Q: Which surface of the target, a transcriptional repressor from Calditrichota, does this 63-residue minibinder cover?

Target sequence: MERVMEKKPRDSEMNRLDEFINELRQKGLNVTYQRLLIFKHLMKTKNHPTAEEIYREVIQEYPSLSMATVYKILETLTQHNLIAKVNPLHGEARYDGDPRPHHHLVCVSCKKIVDVPENGLNHLPLPEVANFKVMGYRVQFEGLCDECAGKTEPERPALDTEVTFCGKAPEEVKRPN

Starting binder sequence: MSFKHFKNEEERKEAEEEAKEIVEKYPGLSPKERQDAINVAMFLFNMGMDPEEYVRRLEKLLQ

Predicted starting complex, target first:
Amino acid sequence: MERVMEKKPRDSEMNRLDEFINELRQKGLNVTYQRLLIFKHLMKTKNHPTAEEIYREVIQEYPSLSMATVYKILETLTQHNLIAKVNPLHGEARYDGDPRPHHHLVCVSCKKIVDVPENGLNHLPLPEVANFKVMGYRVQFEGLCDECAGKTEPERPALDTEVTFCGKAPEEVKRPN
Amino acid sequence: MSFKHFKNEEERKEAEEEAKEIVEKYPGLSPKERQDAINVAMFLFNMGMDPEEYVRRLEKLLQ
């Protein structure tokens, strides 16, 4: 087999693809072209796309793929922990090709999602609650990205931040360095 | 290599036939594993990769 090679996938990309294929097989799921295609797209982006955004990208490469099929694939992959679904309080579900638990910053205005850099958030003490087995947590910070924070909109809905930290004074005691 | 869709049904069928030829070299696969391998091989072709290494590893792993 001779192929025109412009760029070869890196070993790390092949390892992730190989792991995904093996997980599909291990879970009894068919390894279909469409599932591979959607995973490849999610593996290469950090933009946390919606299902519609994924659809628009993948139909450039697979025009016969339906939106219904995209939803079914995303739901199946999420159910089996092969990808992550990120559900902001306001807006459409978004998807992340990294299924590992991690934390997010969500702009309440433009709905941009940003991964939180590792910074001790994975070591918060879990609450002890009667008759409840706490299995973990995910932290979602809500706020405004720099672009949105630079705008003043008198009729913008109130931020839901007055209950997201200790005390009643919103953001006043918070200091960046 | 960037992933590209097939320009037409003829290209898709040619890629599928090529994938089948590779998979036929490895008779230890079940029918489901064979179909999965064909799908993976077609996908790897579009990534500019050699699918034969994957199919060989799959058969060896399942022996």
């Amino acid at each position: 087999m001779e192929r025109v090679m412009e760029k070869k996938p890196r070993d790390s990309e092949m390892n992730r693809l190989d792991e995904f294929i093996n997980e599909l097989r291990q879970k009894g799921l068919n390894v279909t072209y469409q599932r591979l295609l959607i995973f490849k797209h999610l593996m290469k982006t950090k933009n946390h796309p919606t299902a519609e955004e994924i659809y628009r990208e993948v139909i450039q490469e697979y025009p016969s793929l339906s939106m219904a099929t995209v939803y079914k694939i995303l739901e199946t992959l999420t159910q089996h922990n092969l990808i992550a679904k990120v559900n902001p309080l306001h807006g459409e579900a978004r998807y992340d090709g990294d299924p590992r638990p991690h934390h997010h910053l969500v702009c309440v205005s433009c709905k941009k999602i940003v991964d939180v850099p590792e910074n001790g958030l994975n070591h918060l003490p879990l609450p002890e609650v009667a008759n409840f087995k706490v299995m973990g947590y995910r932290v979602q910070f809500e706020g405004l990205c720099d672009e949105c924070a630079g705008k003043t909109e008198p009729e913008r809905p109130a931020l839901d931040t007055e209950v997201t930290f200790c005390g009643k004074a919103p953001e006043e005691v918070k200091r960046p360095n | 290599m960037s992933f590209k869709h097939f320009k037409n049904e003829e290209e898709r069928k040619e890629a599928e036939e090529e994938a089948k030829e590779i998979v036929e070299k490895y008779p230890g696969l079940s029918p489901k594993e064979r179909q999965d391998a064909i799908n993976v091989a077609m996908f790897l072709f579009n990534m500019g990769m050699d699918p034969e290494e994957y199919v060989r590893r799959l058969e060896k792993l399942l022996q």

A: It covers a largely helical surface, where the target's Leu17, Ile21, Tyr33, Leu36 and Leu37 form a hydrophobic patch bordered by Arg25, Lys40 and a loop carrying Val31 and Thr32. The binder's second helix supplies most of the contacts. All structures and binding outcomes here are computed predictions, not measurements.

Q: What happens on changing the binder's phenylalanine 43 to tyrosine?

A: The mutant ranks far worse than the starting design. Phe43, on the second helix, nestles among the target's Leu17, Tyr33, Leu36, Leu37 and Lys40. With tyrosine, no reliable binding arrangement emerges. The added hydroxyl may be hard to fit, or costly to bury, in such greasy surroundings.

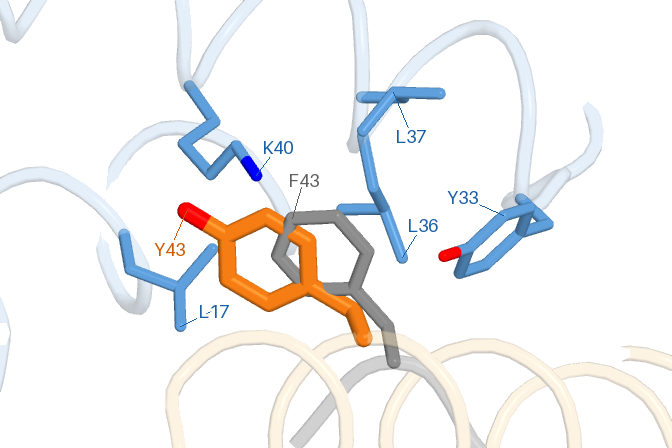
Phenylalanine 43 to tyrosine, with the old side chain in gray, the new one in orange, and the target's Leu17, Tyr33, Leu36, Leu37 and Lys40 in blue. Throughout, dashed lines are the polar contacts of just the one model drawn; the text goes by what most predictions agree on, which may be fewer bonds.

Q: And asparagine 39 to methionine, a turn earlier on that helix?

A: Predicted affinity falls sharply. The binder's Asn39 hydrogen-bonds to the backbone of the target's Val31 and rests against Thr32. Methionine has no side-chain amide to offer that loop, which may be why the mutant cannot be placed with confidence.

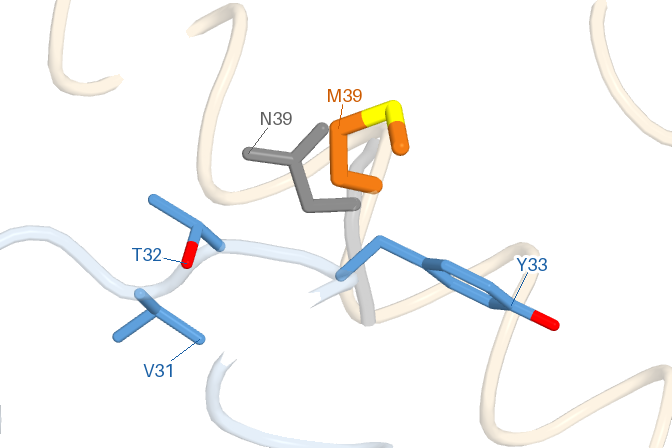
Asparagine 39 to methionine, beside the target's Val31, Thr32 and Tyr33.

Q: How does phenylalanine 43 to glycine fare?

A: It is strongly disfavored by the calculation. Glycine removes the whole side chain that meets the target's leucine cluster, and the docking becomes uncertain. Lost hydrophobic packing is a likely cause, and glycine's flexibility may also weaken the binder's helix.

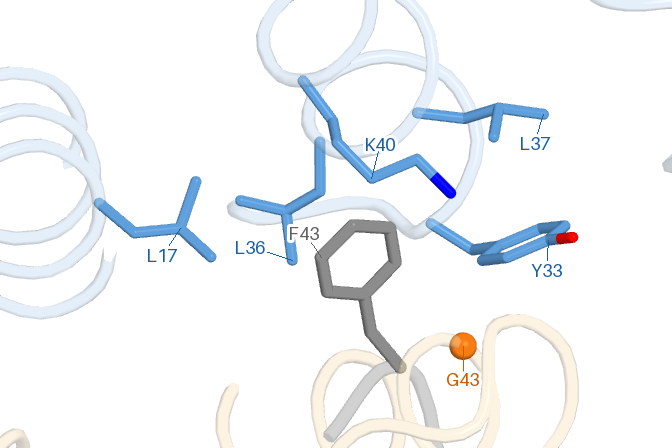
Phenylalanine 43 to glycine, with the target's Leu17, Tyr33, Leu36, Leu37 and Lys40.

Q: What about asparagine 46 to isoleucine?

A: This mutant ranks far lower than the start. Asn46, late in the binder's second helix, makes a hydrogen bond to the target's Tyr33. Isoleucine's branched hydrocarbon cannot replace that bond, and no dependable pose is found, suggesting that the site prefers a polar group.

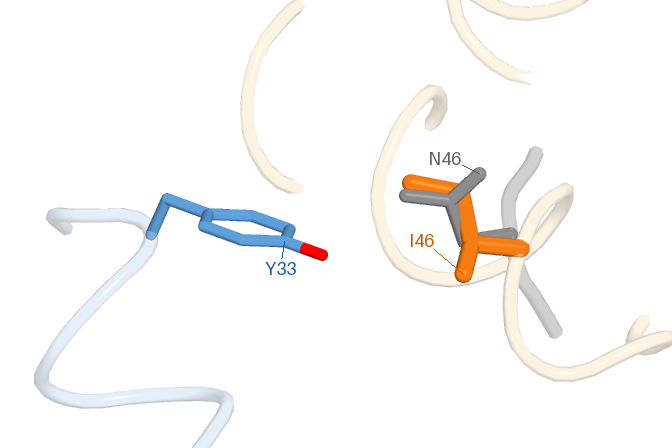
Asparagine 46 to isoleucine, next to the target's Tyr33.

Q: What does valine 40 to isoleucine do?

A: The ranking is essentially unchanged, so valine stays. On the binder's second helix, Val40 touches the target's Ile21, and the larger isoleucine reaches Val31 too. Elsewhere, binder Lys32 gains a hydrogen bond to the backbone of target Leu29, while binder Met47 leaves target Lys40. The gains and the loss may offset each other.

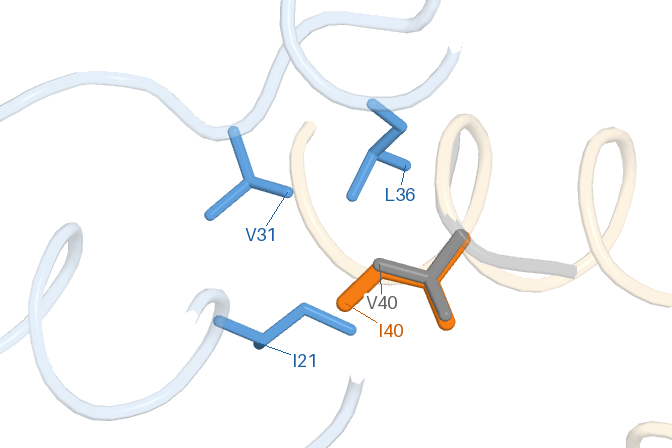
Valine 40 to isoleucine, with the target's Ile21, Val31 and Leu36.

Q: And glutamate 33 to isoleucine?

A: It underperforms the starting design in silico. Glu33, early in the binder's second helix, forms a salt bridge with the target's Arg25. Isoleucine cannot pair with that positive charge, a plausible reason for the decline, though the mutant's placement is too uncertain to show new contacts.

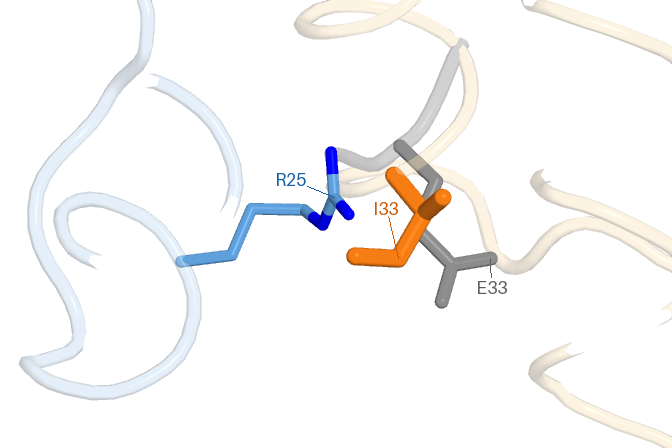
Glutamate 33 to isoleucine, beside the target's Arg25.

Q: What comes of phenylalanine 45 to tyrosine?

A: Predicted affinity falls. The binder's Phe45, also on the second helix, lies against the target's Arg3 and hydrogen-bonds to it through its own backbone. Tyrosine could in principle do both, yet it yields no trustworthy pose. The contacts do not explain this result.

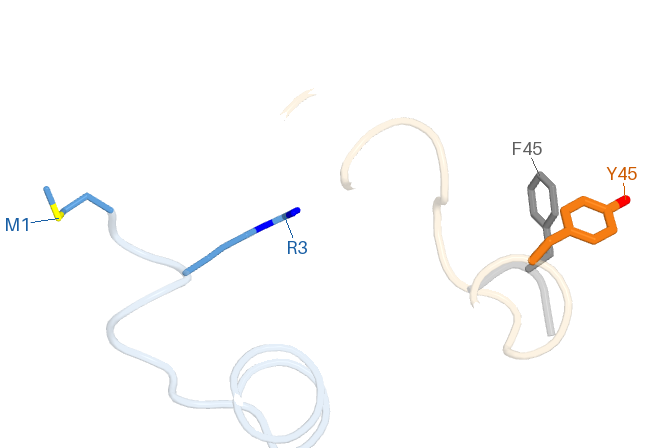
Phenylalanine 45 to tyrosine, with the target's Met1 and Arg3.

Q: How does phenylalanine 43 to tryptophan compare?

A: It ranks far worse than the start, and the complex has no well-defined arrangement. Tryptophan is still aromatic and largely hydrophobic, but its double ring probably exceeds the room that phenylalanine occupies between the target's leucines and Tyr33. Crowding would fit the tyrosine result at this position too.

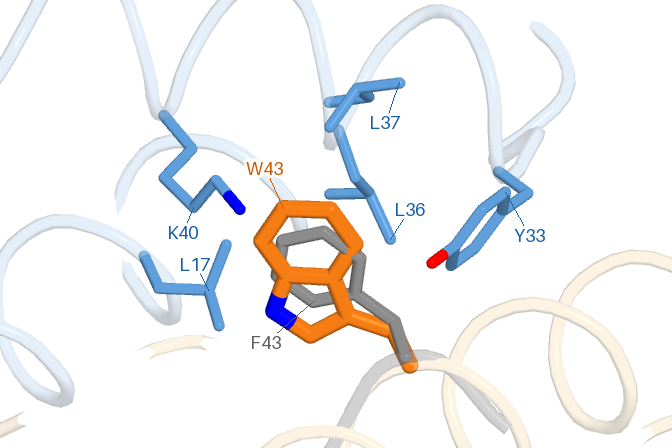
Phenylalanine 43 to tryptophan, among the target's Leu17, Tyr33, Leu36, Leu37 and Lys40.

Q: What about leucine 61 to lysine, on the binder's third helix?

A: This mutant ranks better and becomes the best design so far. Leu61 has no consistent target contact, and lysine only grazes the target's Asn22. The binder shifts as a whole, losing the packing of its Phe3 on target Tyr33 and the salt bridge from its Arg57 to target Asp18. Lysine may suit an exposed position, but these contacts offer no clear reason for the gain.

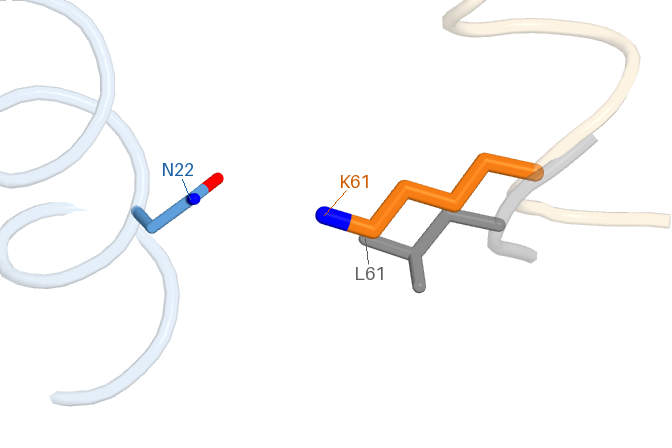
Leucine 61 to lysine, near the target's Asn22.

Q: With Lys61 in place, what does aspartate 36 to tryptophan do?

A: Predicted affinity drops steeply. In the best design so far, Asp36 on the second helix forms a salt bridge with the target's Arg25, and both touches Val31 and hydrogen-bonds to its backbone. Tryptophan leaves the binding geometry unresolved. Losing the charge and forcing a large ring against the loop could both contribute.

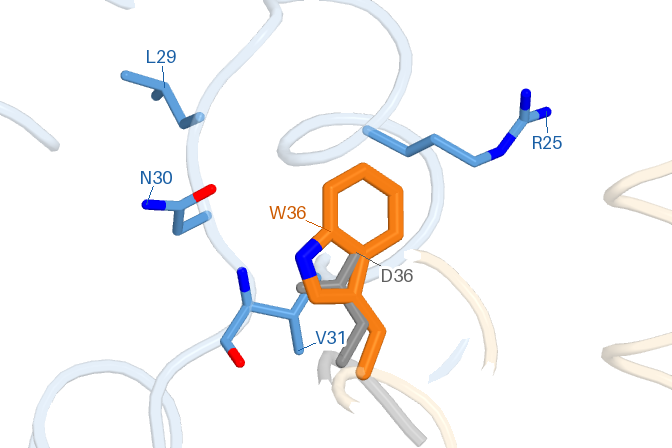
Aspartate 36 to tryptophan, with the target's Arg25, Leu29, Asn30 and Val31.

Q: And methionine 49 to arginine?

A: The calculation favors it, and it joins Lys61 in the best design so far. Met49, in the loop after the binder's second helix, leans on the target's Pro9. Arginine instead lies along the target's Arg10 and Met14 and forms a salt bridge with Glu13. The new pairing and packing appear to outweigh having Arg10's positive charge nearby.

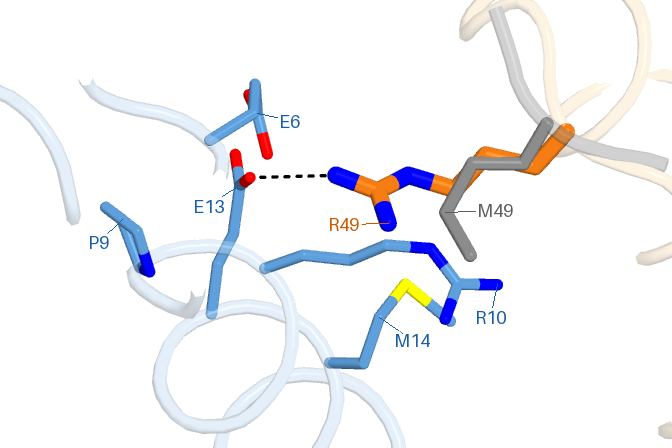
Methionine 49 to arginine, with the target's Pro9, Arg10, Glu13 and Met14.

Q: What happens with phenylalanine 43 to isoleucine?

A: It ranks higher and is carried forward. Isoleucine keeps the contacts with the target's Tyr33, Leu36, Leu37 and Lys40 but gives up Leu17. Around it, binder Asn39 gains packing on target Tyr33 and binder Asn46 gains a hydrogen bond to target Lys40, while binder Asp36 loses its bond to the target's Val31 backbone. A more compact hydrophobic side chain may let the helix settle differently while still covering the patch.

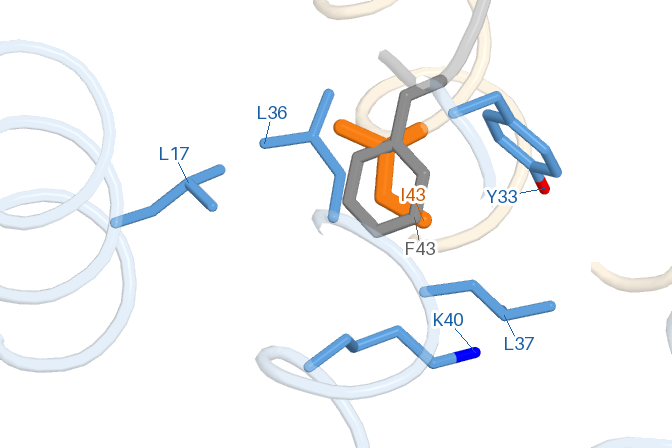
Phenylalanine 43 to isoleucine, among the target's Leu17, Tyr33, Leu36, Leu37 and Lys40.

Q: How does methionine 47 to glutamate turn out?

A: It ranks lower than the best design so far. Met47, near the end of the binder's second helix, rests on the target's Lys40. Glutamate keeps that contact and adds salt bridges to the target's Lys40 and Lys44, but also approaches its Glu13. Repulsion there, along with the cost of drawing a charge out of water, may exceed what the bridges return.

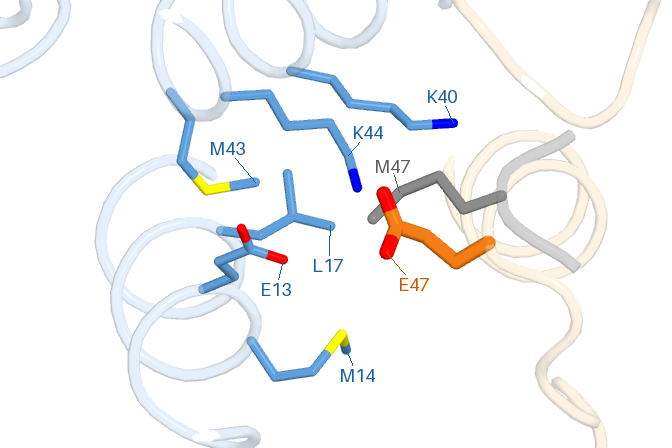
Methionine 47 to glutamate, with target residues including Glu13, Lys40 and Lys44.

Q: What about leucine 44 to valine?

A: Predicted affinity holds about level, and leucine is retained. Either side chain at this second-helix position touches the target's Met14. With valine, binder Ile43 also reaches target Leu17 and binder Met47 reaches target Met14, so the neighbors may compensate for the shorter side chain.

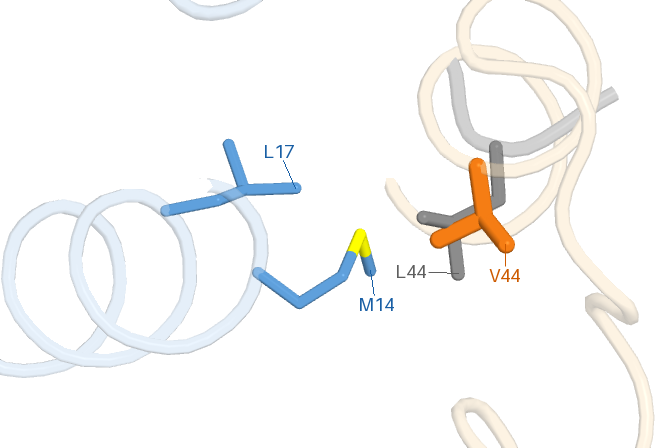
Leucine 44 to valine, beside the target's Met14 and Leu17.

Q: And lysine 61 to leucine, restoring the original residue?

A: The two rank about equally, so Lys61 stays. The binder's lysine now has no lasting target contact, and leucine merely brushes the target's Arg3. The earlier benefit of lysine therefore seems to depend on the surrounding sequence or pose.

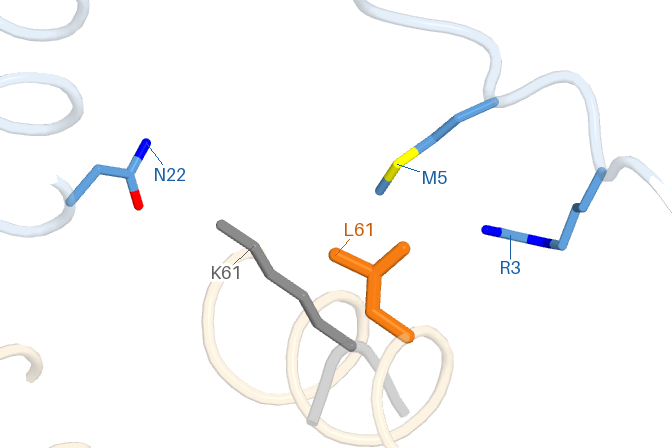
Lysine 61 to leucine, with the target's Arg3, Met5 and Asn22.

Q: What does phenylalanine 6 to leucine do?

A: It makes little difference to the ranking and is not kept. Phe6, in the binder's opening loop, sits against the target's Tyr33, whereas leucine finds no regular partner. Binder Asn8 gains a hydrogen bond to the backbone of target Gln60, which might make up for the loss.

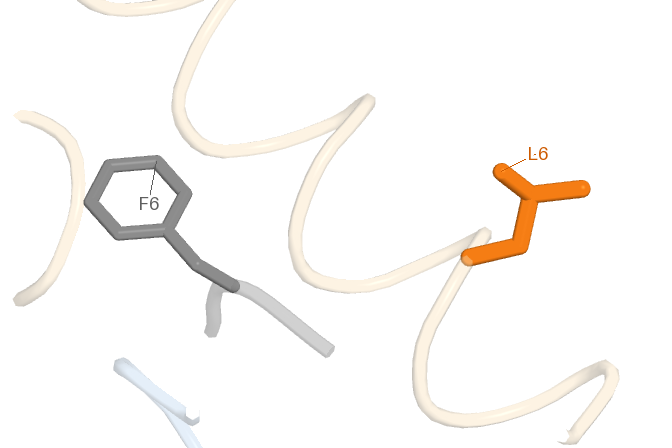
Phenylalanine 6 to leucine, with the old binder laid onto the new pose and no target residue close enough to draw.

Q: How about isoleucine 43 to leucine?

A: The mutant performs comparably in silico, and Ile43 remains. Leucine keeps isoleucine's target partners and adds Leu17. The binder's His5 and Val40 also pick up contacts with the target's Glu61 and Leu36, respectively. The patch seems to accept either aliphatic shape, and the added contacts bring no evident advantage.

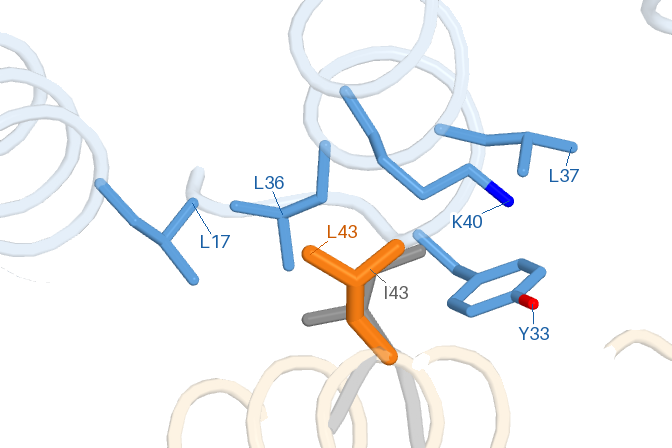
Isoleucine 43 to leucine, among the target's Leu17, Tyr33, Leu36, Leu37 and Lys40.

Q: And phenylalanine 6 to asparagine?

A: Predicted affinity scarcely moves, so phenylalanine stays. The binder's loop residue again loses its contact with the target's Tyr33, this time with no gain elsewhere. Since both leucine and a small polar residue are tolerated, that aromatic contact probably contributes little.

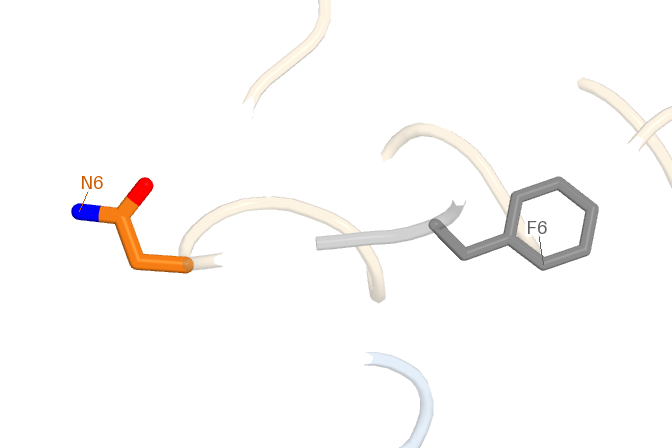
Phenylalanine 6 to asparagine, with the old binder overlaid on the new pose and no target residue near enough to show.

Q: What comes of arginine 49 to glycine?

A: It ranks on a par with the best design so far, which keeps arginine. In that design, Arg49 forms salt bridges with the target's Asp11 and Glu13 and packs against Met14, while glycine only skims the target's Pro9. The contacts do not explain why losing so much costs so little, and they leave it doubtful that the salt bridges are needed.

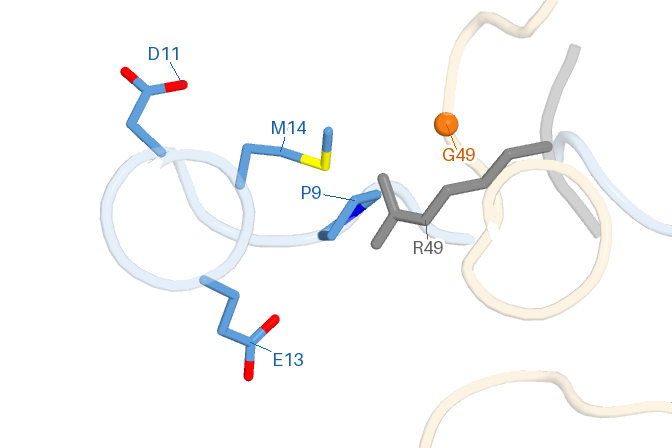
Arginine 49 to glycine, with the target's Pro9, Asp11, Glu13 and Met14.

Q: Which design is best overall?

A: It combines leucine 61 to lysine, methionine 49 to arginine and phenylalanine 43 to isoleucine. It ranks far better than the start, and its interface is predicted with confidence.

Final binder sequence: MSFKHFKNEEERKEAEEEAKEIVEKYPGLSPKERQDAINVAMILFNMGRDPEEYVRRLEKKLQ

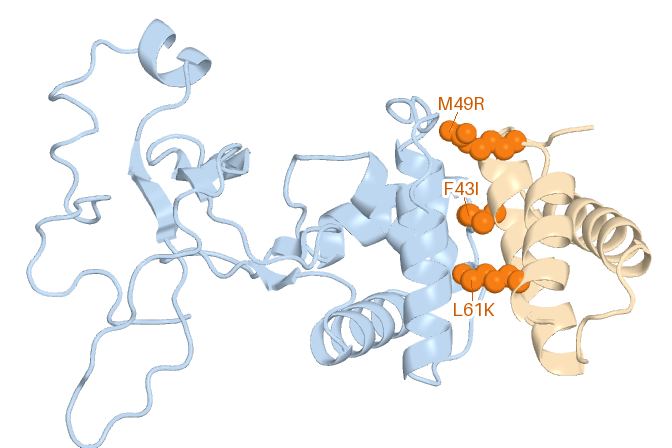
The whole final complex, with the target in pale blue, the binder in pale orange, and the side chains that differ from the start as orange spheres.

Q: So what does this target want from a binder?

A: The predictions favor a helix with a medium-sized hydrophobic side chain at position 43, facing the target's Tyr33, Leu36, Leu37 and Lys40. Isoleucine ranks above phenylalanine, and leucine does about as well as isoleucine. Aliphatic residues at binder positions 40 and 44 extend the packing to the target's Ile21 and Met14, with some latitude in size.

Around that core, they favor short polar side chains on the binder: Asp36 for the target's Arg25, Asn39 for its Val31 backbone, and Asn46, which ends up bonding to its Lys40 and Glu61. Binder positions 6, 49 and 61 tolerate the replacements tried in the final design, although Arg49 and Lys61 each improve the ranking when introduced.

The calculation disfavors tyrosine, tryptophan or glycine at binder position 43, the hydrophobic replacements tried at 33, 36, 39 and 46, and tyrosine at 45. It also disfavors glutamate at 47, where pairing with the target's lysines brings a negative charge close to its Glu13.